Researcher: The target is a Peptidase M15A C-terminal domain-containing protein from a prokaryotic dsDNA virus.

Target sequence: MTVQYKHFLLSEFDSPDLPGSGAKYMNRDFLNMLDLAADICKLQFIIVEGYRTKKQNYRLSGASNNSHLVGRAVVLECKNANKRYKMIAALLESGFTRIGIGRDQKTIYCDNDNLKPDMIWLY

Starting nanobody, numbered sequentially along the chain: QVQLVESGGGLVQPGGSLRLSCAASRSIDYLHATGWYRQAPGKERESVASHPPYEPLNYADSVKGRFTISRDNAKNTVYLQMNSLKPEDTAVYYCTTVRLGSTDQSWGQGTQVTVSS

Modeller: Every structure here, and every gain, loss or lack of change, is computed rather than measured.

Researcher: The first mutant changes the binder's tyrosine 54 to isoleucine and glutamate 55 to tyrosine, in CDR2. What do the originals touch?

Modeller: Tyr54 hydrogen-bonds to the target's Glu49, Arg52 and His68 and lies against Val75, Tyr109 and Tyr123. Glu55 forms a salt bridge with target Arg52 and hydrogen-bonds to Asn66 and the Ala63 backbone. With the substitutions, predicted binding is weaker. Those polar links disappear, and new hydrogen bonds from binder Tyr30 apparently cannot compensate.

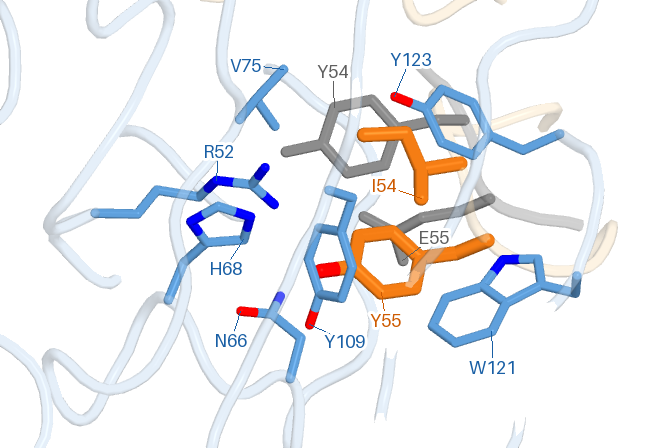
Tyrosine 54 to isoleucine and glutamate 55 to tyrosine near target Arg52, Asn66 and Tyr109, with old side chains gray, new ones orange and target residues blue. Only one of the repeated predictions is pictured each time, with dashes for its possible hydrogen bonds; the text follows the consensus of the predictions, so the two can differ.

Researcher: What about glycine 101 to lysine with glutamine 105 to glutamate, in CDR3?

Modeller: Gly101 grazes the target's Pro16 and Gln56, and Gln105 its Arg59. The modelled interface deteriorates. Lys101 reaches target Val48 and Glu105 rests against Arg59, but neither forms a salt bridge, so the charges may bring little return.

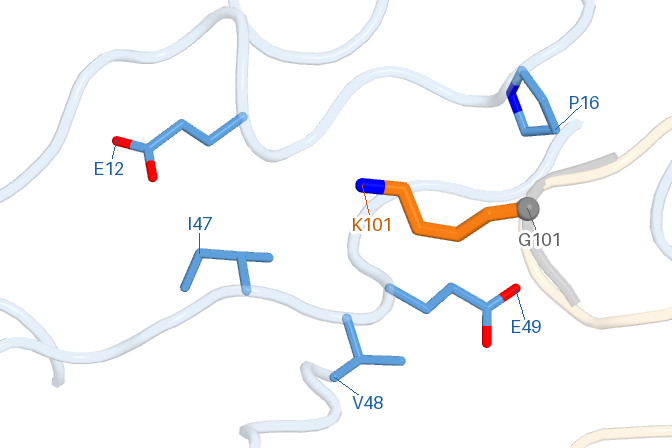
Glycine 101 to lysine near target Pro16 and Val48.

Researcher: And tyrosine 54 to isoleucine with glutamine 105 to tyrosine?

Modeller: Tyr54 starts with its hydrogen bonds, Gln105 with its glancing contact on target Arg59. Predicted binding comes out weaker. Ile54 keeps the target's Val75, Tyr109 and Tyr123 and Tyr105 meets Arg59, but this packing perhaps fails to repay the lost bonds.

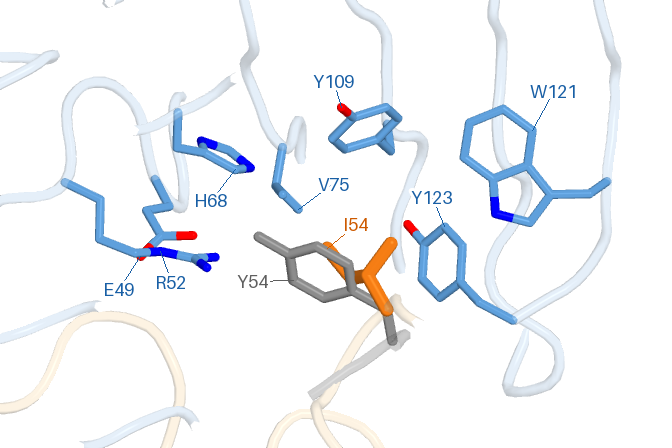
Tyrosine 54 to isoleucine near target Val75, Tyr109 and Tyr123.

Researcher: Tyrosine 54 to valine with leucine 100 to isoleucine?

Modeller: Tyr54 has the same partners, and Leu100 in CDR3 touches the target's Glu49 and Leu60. The modelled interface improves, making this the working design. Val54 sits against target Tyr109 and Tyr123, while Ile100 adds Val48. Tyr54's hydrogen bonds are thus dispensable here. Compact, branched side chains may fit better, though neither substitution can take sole credit.

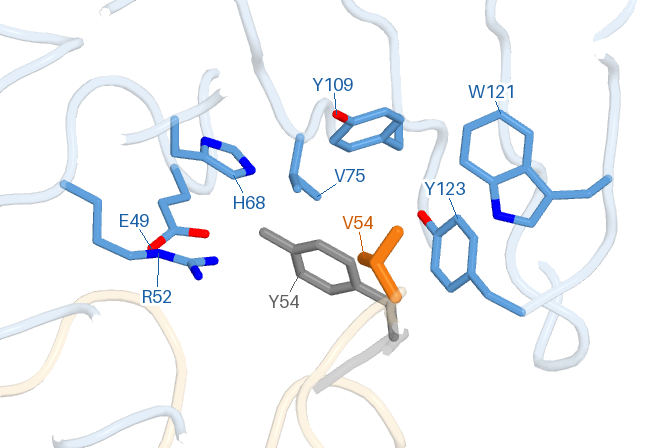
Tyrosine 54 to valine near target Tyr109, Trp121 and Tyr123.

Researcher: From there, valine 54 to serine and isoleucine 100 to valine?

Modeller: Val54 leans on the target's Tyr109 and Tyr123, Ile100 on its Val48, Glu49 and Leu60. This mutant's predicted binding is weaker. The partners stay the same, but serine probably offers the aromatic rings too little nonpolar surface.

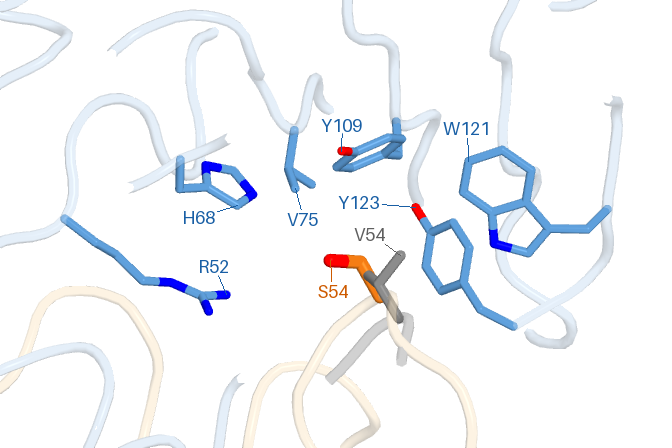
Valine 54 to serine near target Tyr109 and Tyr123.

Researcher: Isoleucine 100 to valine again, with serine 102 to arginine?

Modeller: Ile100 has those same neighbours, and Ser102's backbone hydrogen-bonds to target Gln56. Predicted binding is stronger, and both substitutions join Val54 in the working design. Val100 and Arg102 keep their predecessors' contacts, which leaves the gain unexplained. It does suggest that Ser54 was the previous mutant's liability.

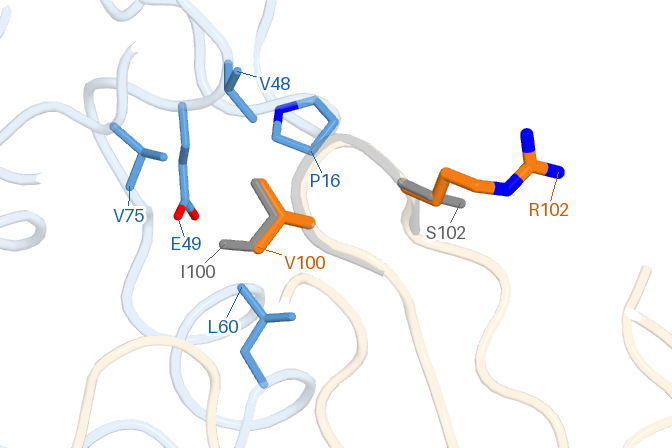
Isoleucine 100 to valine and serine 102 to arginine, with target Val48, Glu49 and Leu60.

Researcher: Next, aspartate 29 to valine, in CDR1, and arginine 102 to tyrosine?

Modeller: Asp29 has no lasting target contact, while Arg102 makes the backbone bond to target Gln56. The modelled interface deteriorates sharply. Tyr102 keeps that bond and Val29 stays clear, but binder Pro53 loses target Leu60 and binder Val100 loses target Val48, suggesting an indirect effect on the loops.

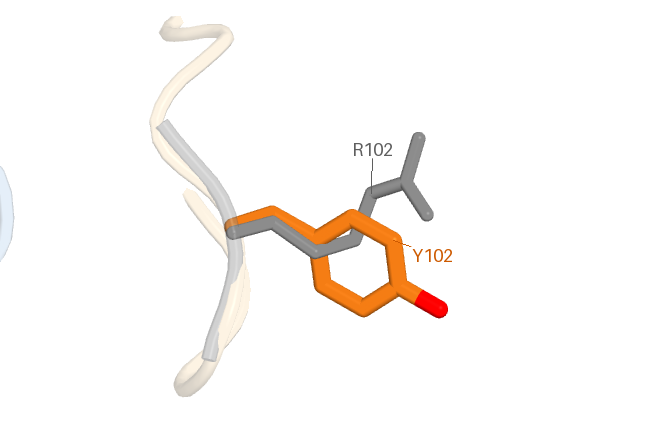
Arginine 102 to tyrosine, with no target residue close enough to draw.

Researcher: Valine 98 to arginine with valine 100 to methionine?

Modeller: Both valines touch the target's Leu60; Val98 also meets its Arg59, and Val100 its Val48 and Glu49. Predicted binding is much weaker. Arg98 hydrogen-bonds to target Ser61 and the Arg59 backbone, and Met100 shifts to Glu49 and Val75. Both leave Leu60, and losing that hydrophobic packing probably outweighs the new bonds.

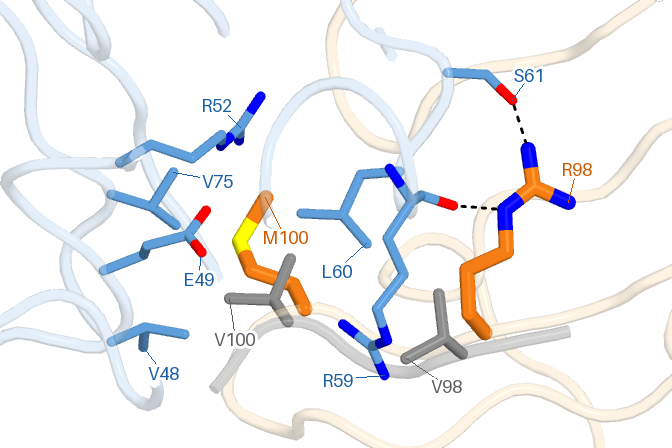
Valine 98 to arginine and valine 100 to methionine around target Arg59, Leu60 and Val75.

Researcher: Valine 100 to aspartate and threonine 103 to aspartate?

Modeller: Val100 covers the target's Val48, Glu49 and Leu60, and Thr103 its Pro16, Asp17 and Arg59. The modelled interface deteriorates badly, and the binder cannot be placed reliably. Repulsion from target Glu49 and Asp17 is a plausible cause.

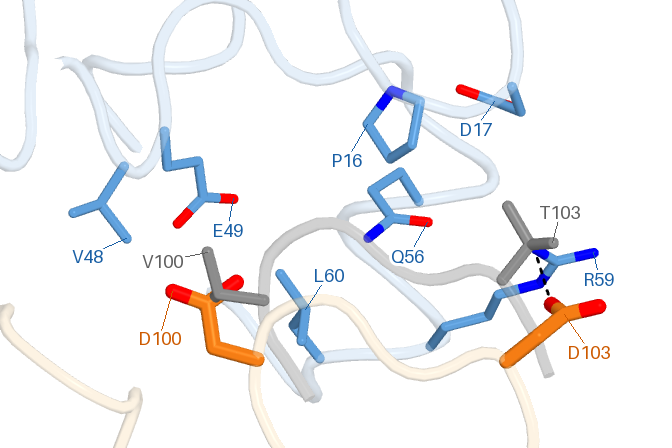
Valine 100 to aspartate and threonine 103 to aspartate, with target Asp17, Glu49 and Leu60.

Researcher: How about aspartate 29 to serine with valine 100 to glutamine?

Modeller: Asp29 is off the interface, and Val100 occupies its largely nonpolar patch. Far weaker binding is predicted. Ser29 makes no steady contact, while Gln100 hydrogen-bonds to target Glu49 but abandons Val48 and Leu60, apparently a poor exchange.

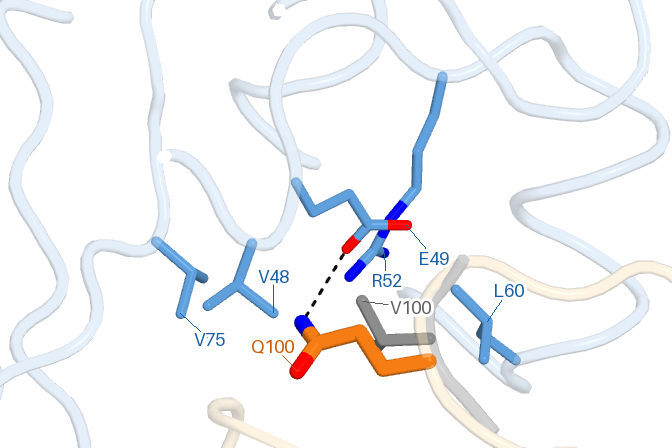
Valine 100 to glutamine near target Val48, Glu49 and Leu60.

Researcher: Valine 100 to leucine with glycine 101 to lysine?

Modeller: Val100 reaches target Val48 in that patch, and Gly101 skims target Pro16 and Gln56. The modelled interface deteriorates greatly. Leu100 misses Val48, which Lys101 touches while hydrogen-bonding to the target's Asp14 backbone. Leucine may fit poorly, or the loop may need glycine's flexibility.

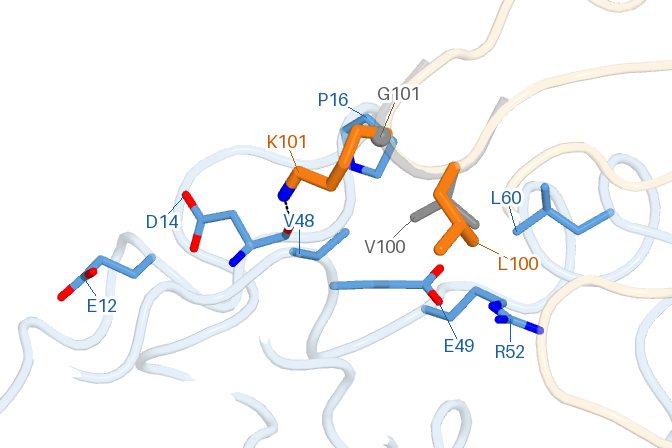
Valine 100 to leucine and glycine 101 to lysine near target Asp14, Val48 and Leu60.

Researcher: Proline 52 to aspartate, also with valine 100 to leucine?

Modeller: Binder Pro52 rests on target Ser61, and Val100 on its usual patch. Predicted binding is considerably weaker. Asp52 forms a salt bridge with target Arg52, but binder Glu55 loses its own, so the acids seem to compete. Leu100 again misses target Val48.

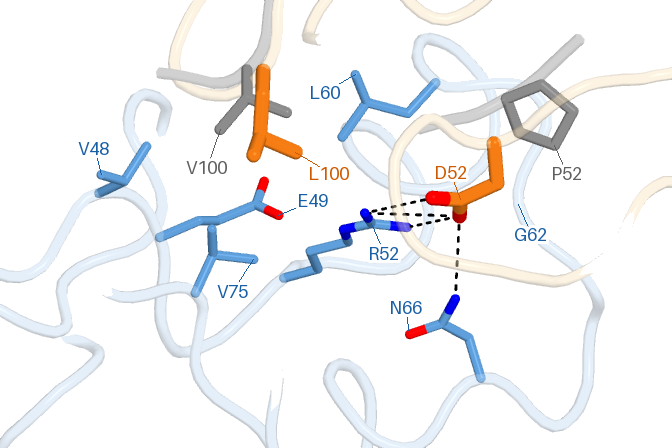
Proline 52 to aspartate and valine 100 to leucine, with target Arg52, Asn66 and Leu60.

Researcher: What if we restore starting residues, valine 54 to tyrosine and valine 100 to leucine?

Modeller: In the working design, Val54 touches the target's Tyr109, Trp121 and Tyr123, and Val100 its Val48, Glu49 and Leu60. The modelled interface deteriorates markedly. Tyr54 contacts target Val75 and Tyr123 without regaining its hydrogen bonds, and Leu100 lacks Val48. Arg102 is still present, so the valines evidently matter, at least as a pair.

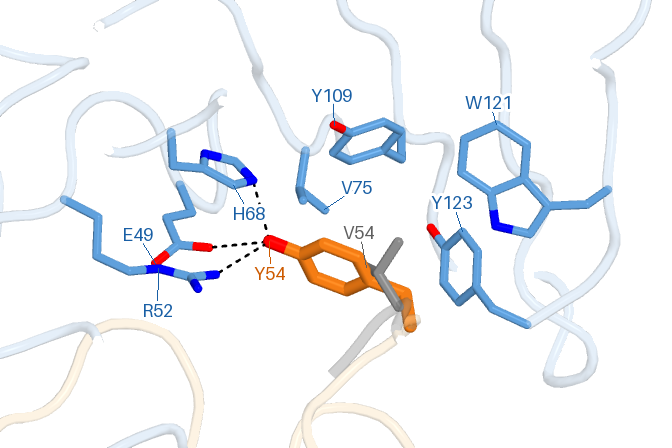
Valine 54 to tyrosine near target Val75, Trp121 and Tyr123.

Researcher: Serine 50 to aspartate with valine 54 to isoleucine?

Modeller: Ser50 only brushes target Ser61, while Val54 sits among the aromatic rings. Predicted binding becomes much weaker. Asp50 hydrogen-bonds to Ser61, but Ile54 loses target Trp121. Burying a charge or enlarging residue 54 could each be costly.

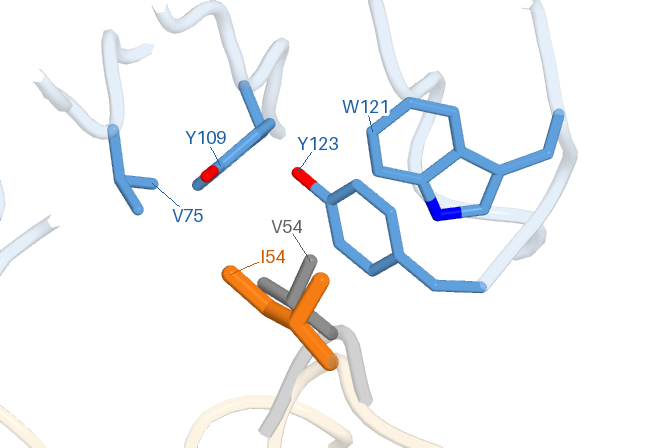
Valine 54 to isoleucine near target Tyr109, Trp121 and Tyr123.

Researcher: Valine 54 to leucine and glutamate 55 to isoleucine?

Modeller: Val54 has its aromatic neighbours, and Glu55 its links to target Arg52, Ala63 and Asn66. The modelled interface deteriorates steeply. Leu54 retains only target Tyr123, and Ile55 only Gly62. A hydrocarbon cannot supply glutamate's polar bonds, which likely compounds the lost packing.

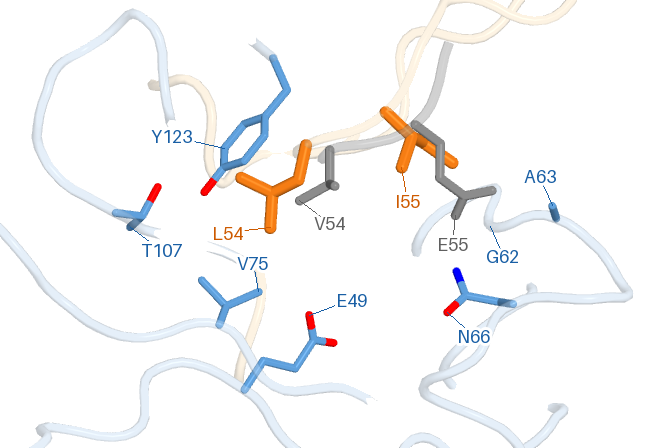
Valine 54 to leucine and glutamate 55 to isoleucine near target Gly62, Asn66 and Tyr123.

Researcher: In CDR1, tyrosine 30 to serine and leucine 31 to tryptophan?

Modeller: Tyr30 lies against the target's Asp104, and Leu31 against its Val48 and Thr107. Binding is predicted to be far weaker. Ser30 hydrogen-bonds to target Asp104 and Trp31 keeps leucine's partners, so the contacts offer no clear explanation.

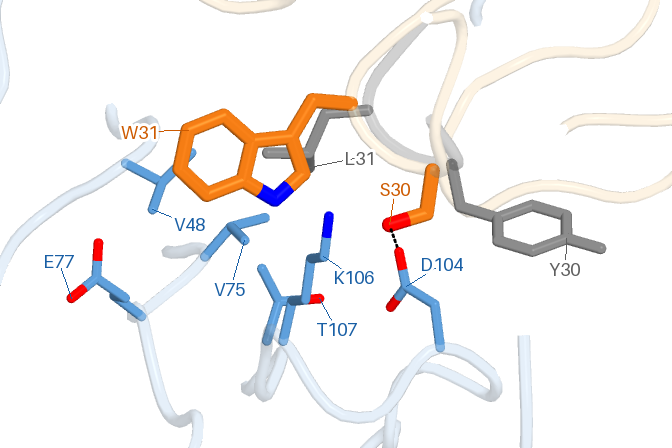
Tyrosine 30 to serine and leucine 31 to tryptophan near target Val48, Asp104 and Thr107.

Researcher: Proline 53 to leucine with valine 54 to lysine?

Modeller: Pro53 touches target Leu60, and Val54 the aromatic cluster. The modelled interface deteriorates severely. Leu53 makes only faint contacts. Lys54 hydrogen-bonds to target His68 but brings positive charge close to target Arg52, probably causing repulsion.

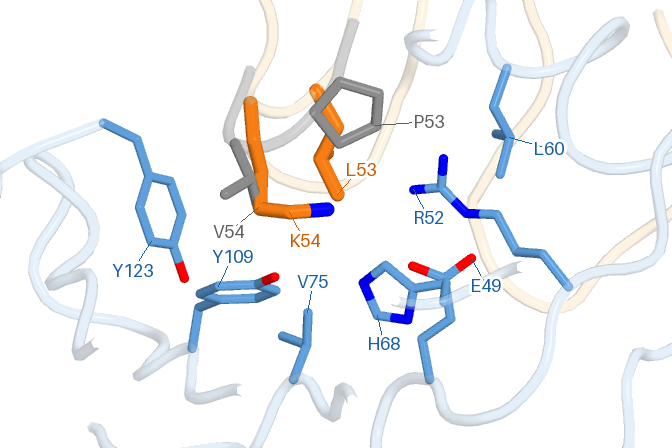
Proline 53 to leucine and valine 54 to lysine near target Arg52, Leu60 and His68.

Researcher: Serine 50 to threonine with proline 52 to aspartate?

Modeller: Both originals border target Ser61, Ser50 only lightly. Predicted binding is substantially weaker. Thr50 settles against Ser61, and Asp52 again displaces binder Glu55 from target Arg52, while binder Pro53 loses target Leu60. The recurrence suggests Pro52 holds CDR2 in shape.

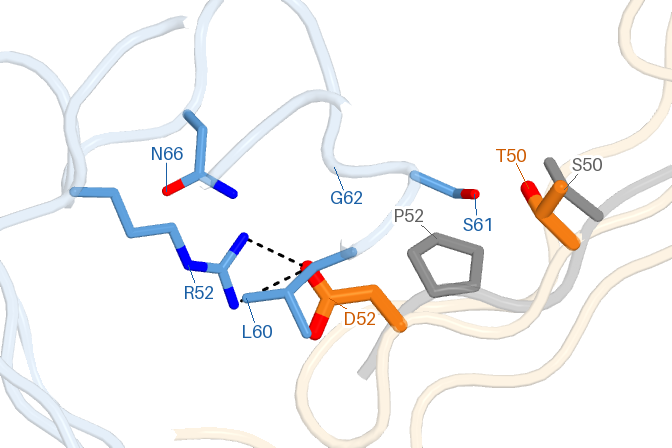
Serine 50 to threonine and proline 52 to aspartate near target Arg52 and Ser61.

Researcher: Proline 53 to phenylalanine and arginine 102 to valine?

Modeller: Pro53 contacts target Leu60, and Arg102's backbone bonds to target Gln56. The modelled interface deteriorates heavily. Val102 keeps the bond, but Phe53 moves to the target's Glu49 and Val75, and binder Leu31 and Val100 both lose target Val48. The bulky ring may push neighbouring loops away.

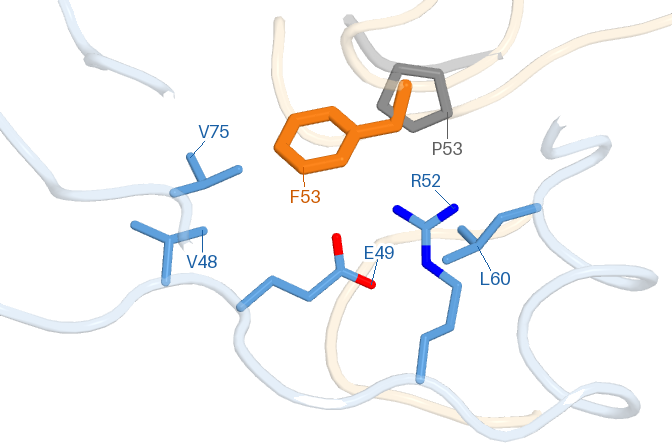
Proline 53 to phenylalanine near target Glu49, Leu60 and Val75.

Researcher: Which design is best overall?

Modeller: The working design carrying tyrosine 54 to valine, leucine 100 to valine and serine 102 to arginine. Its modelled interface is confident, and its predicted binding is much stronger than at the start.

Final sequence: QVQLVESGGGLVQPGGSLRLSCAASRSIDYLHATGWYRQAPGKERESVASHPPVEPLNYADSVKGRFTISRDNAKNTVYLQMNSLKPEDTAVYYCTTVRVGRTDQSWGQGTQVTVSS

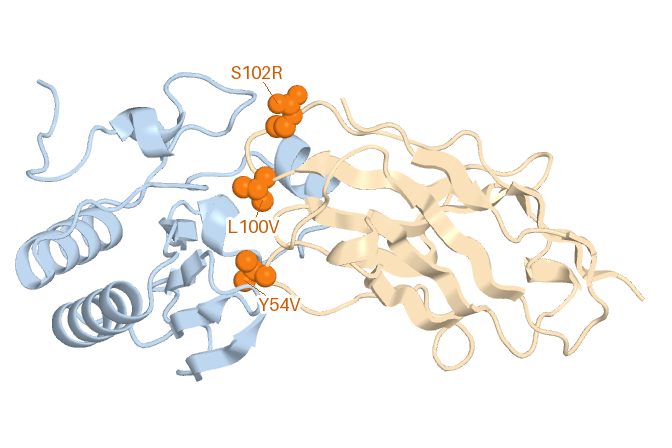
The final complex, with the target pale blue, the binder pale orange and side chains that differ from the start as orange spheres.

Researcher: What does this target want from a binder?

Modeller: The predictions favor compact nonpolar side chains: valine at binder position 54 against the target's Tyr109, Trp121 and Tyr123, and valine or isoleucine at 100 against its Val48, Glu49 and Leu60. Binder Ala33, Pro53 and Val98 also cover Leu60, while Leu31 meets target Val48 and Thr103 meets target Pro16, Asp17 and Arg59.

They also favor keeping binder Glu55 paired with target Arg52, the prolines at 52 and 53, and arginine at 102, although its visible bond uses only the backbone. They discourage bulk or charge at 54, polar side chains at 100, a competing acid at 52, and hydrogen bonds gained at the expense of packing. Because substitutions came in pairs, these single-position preferences remain inferences.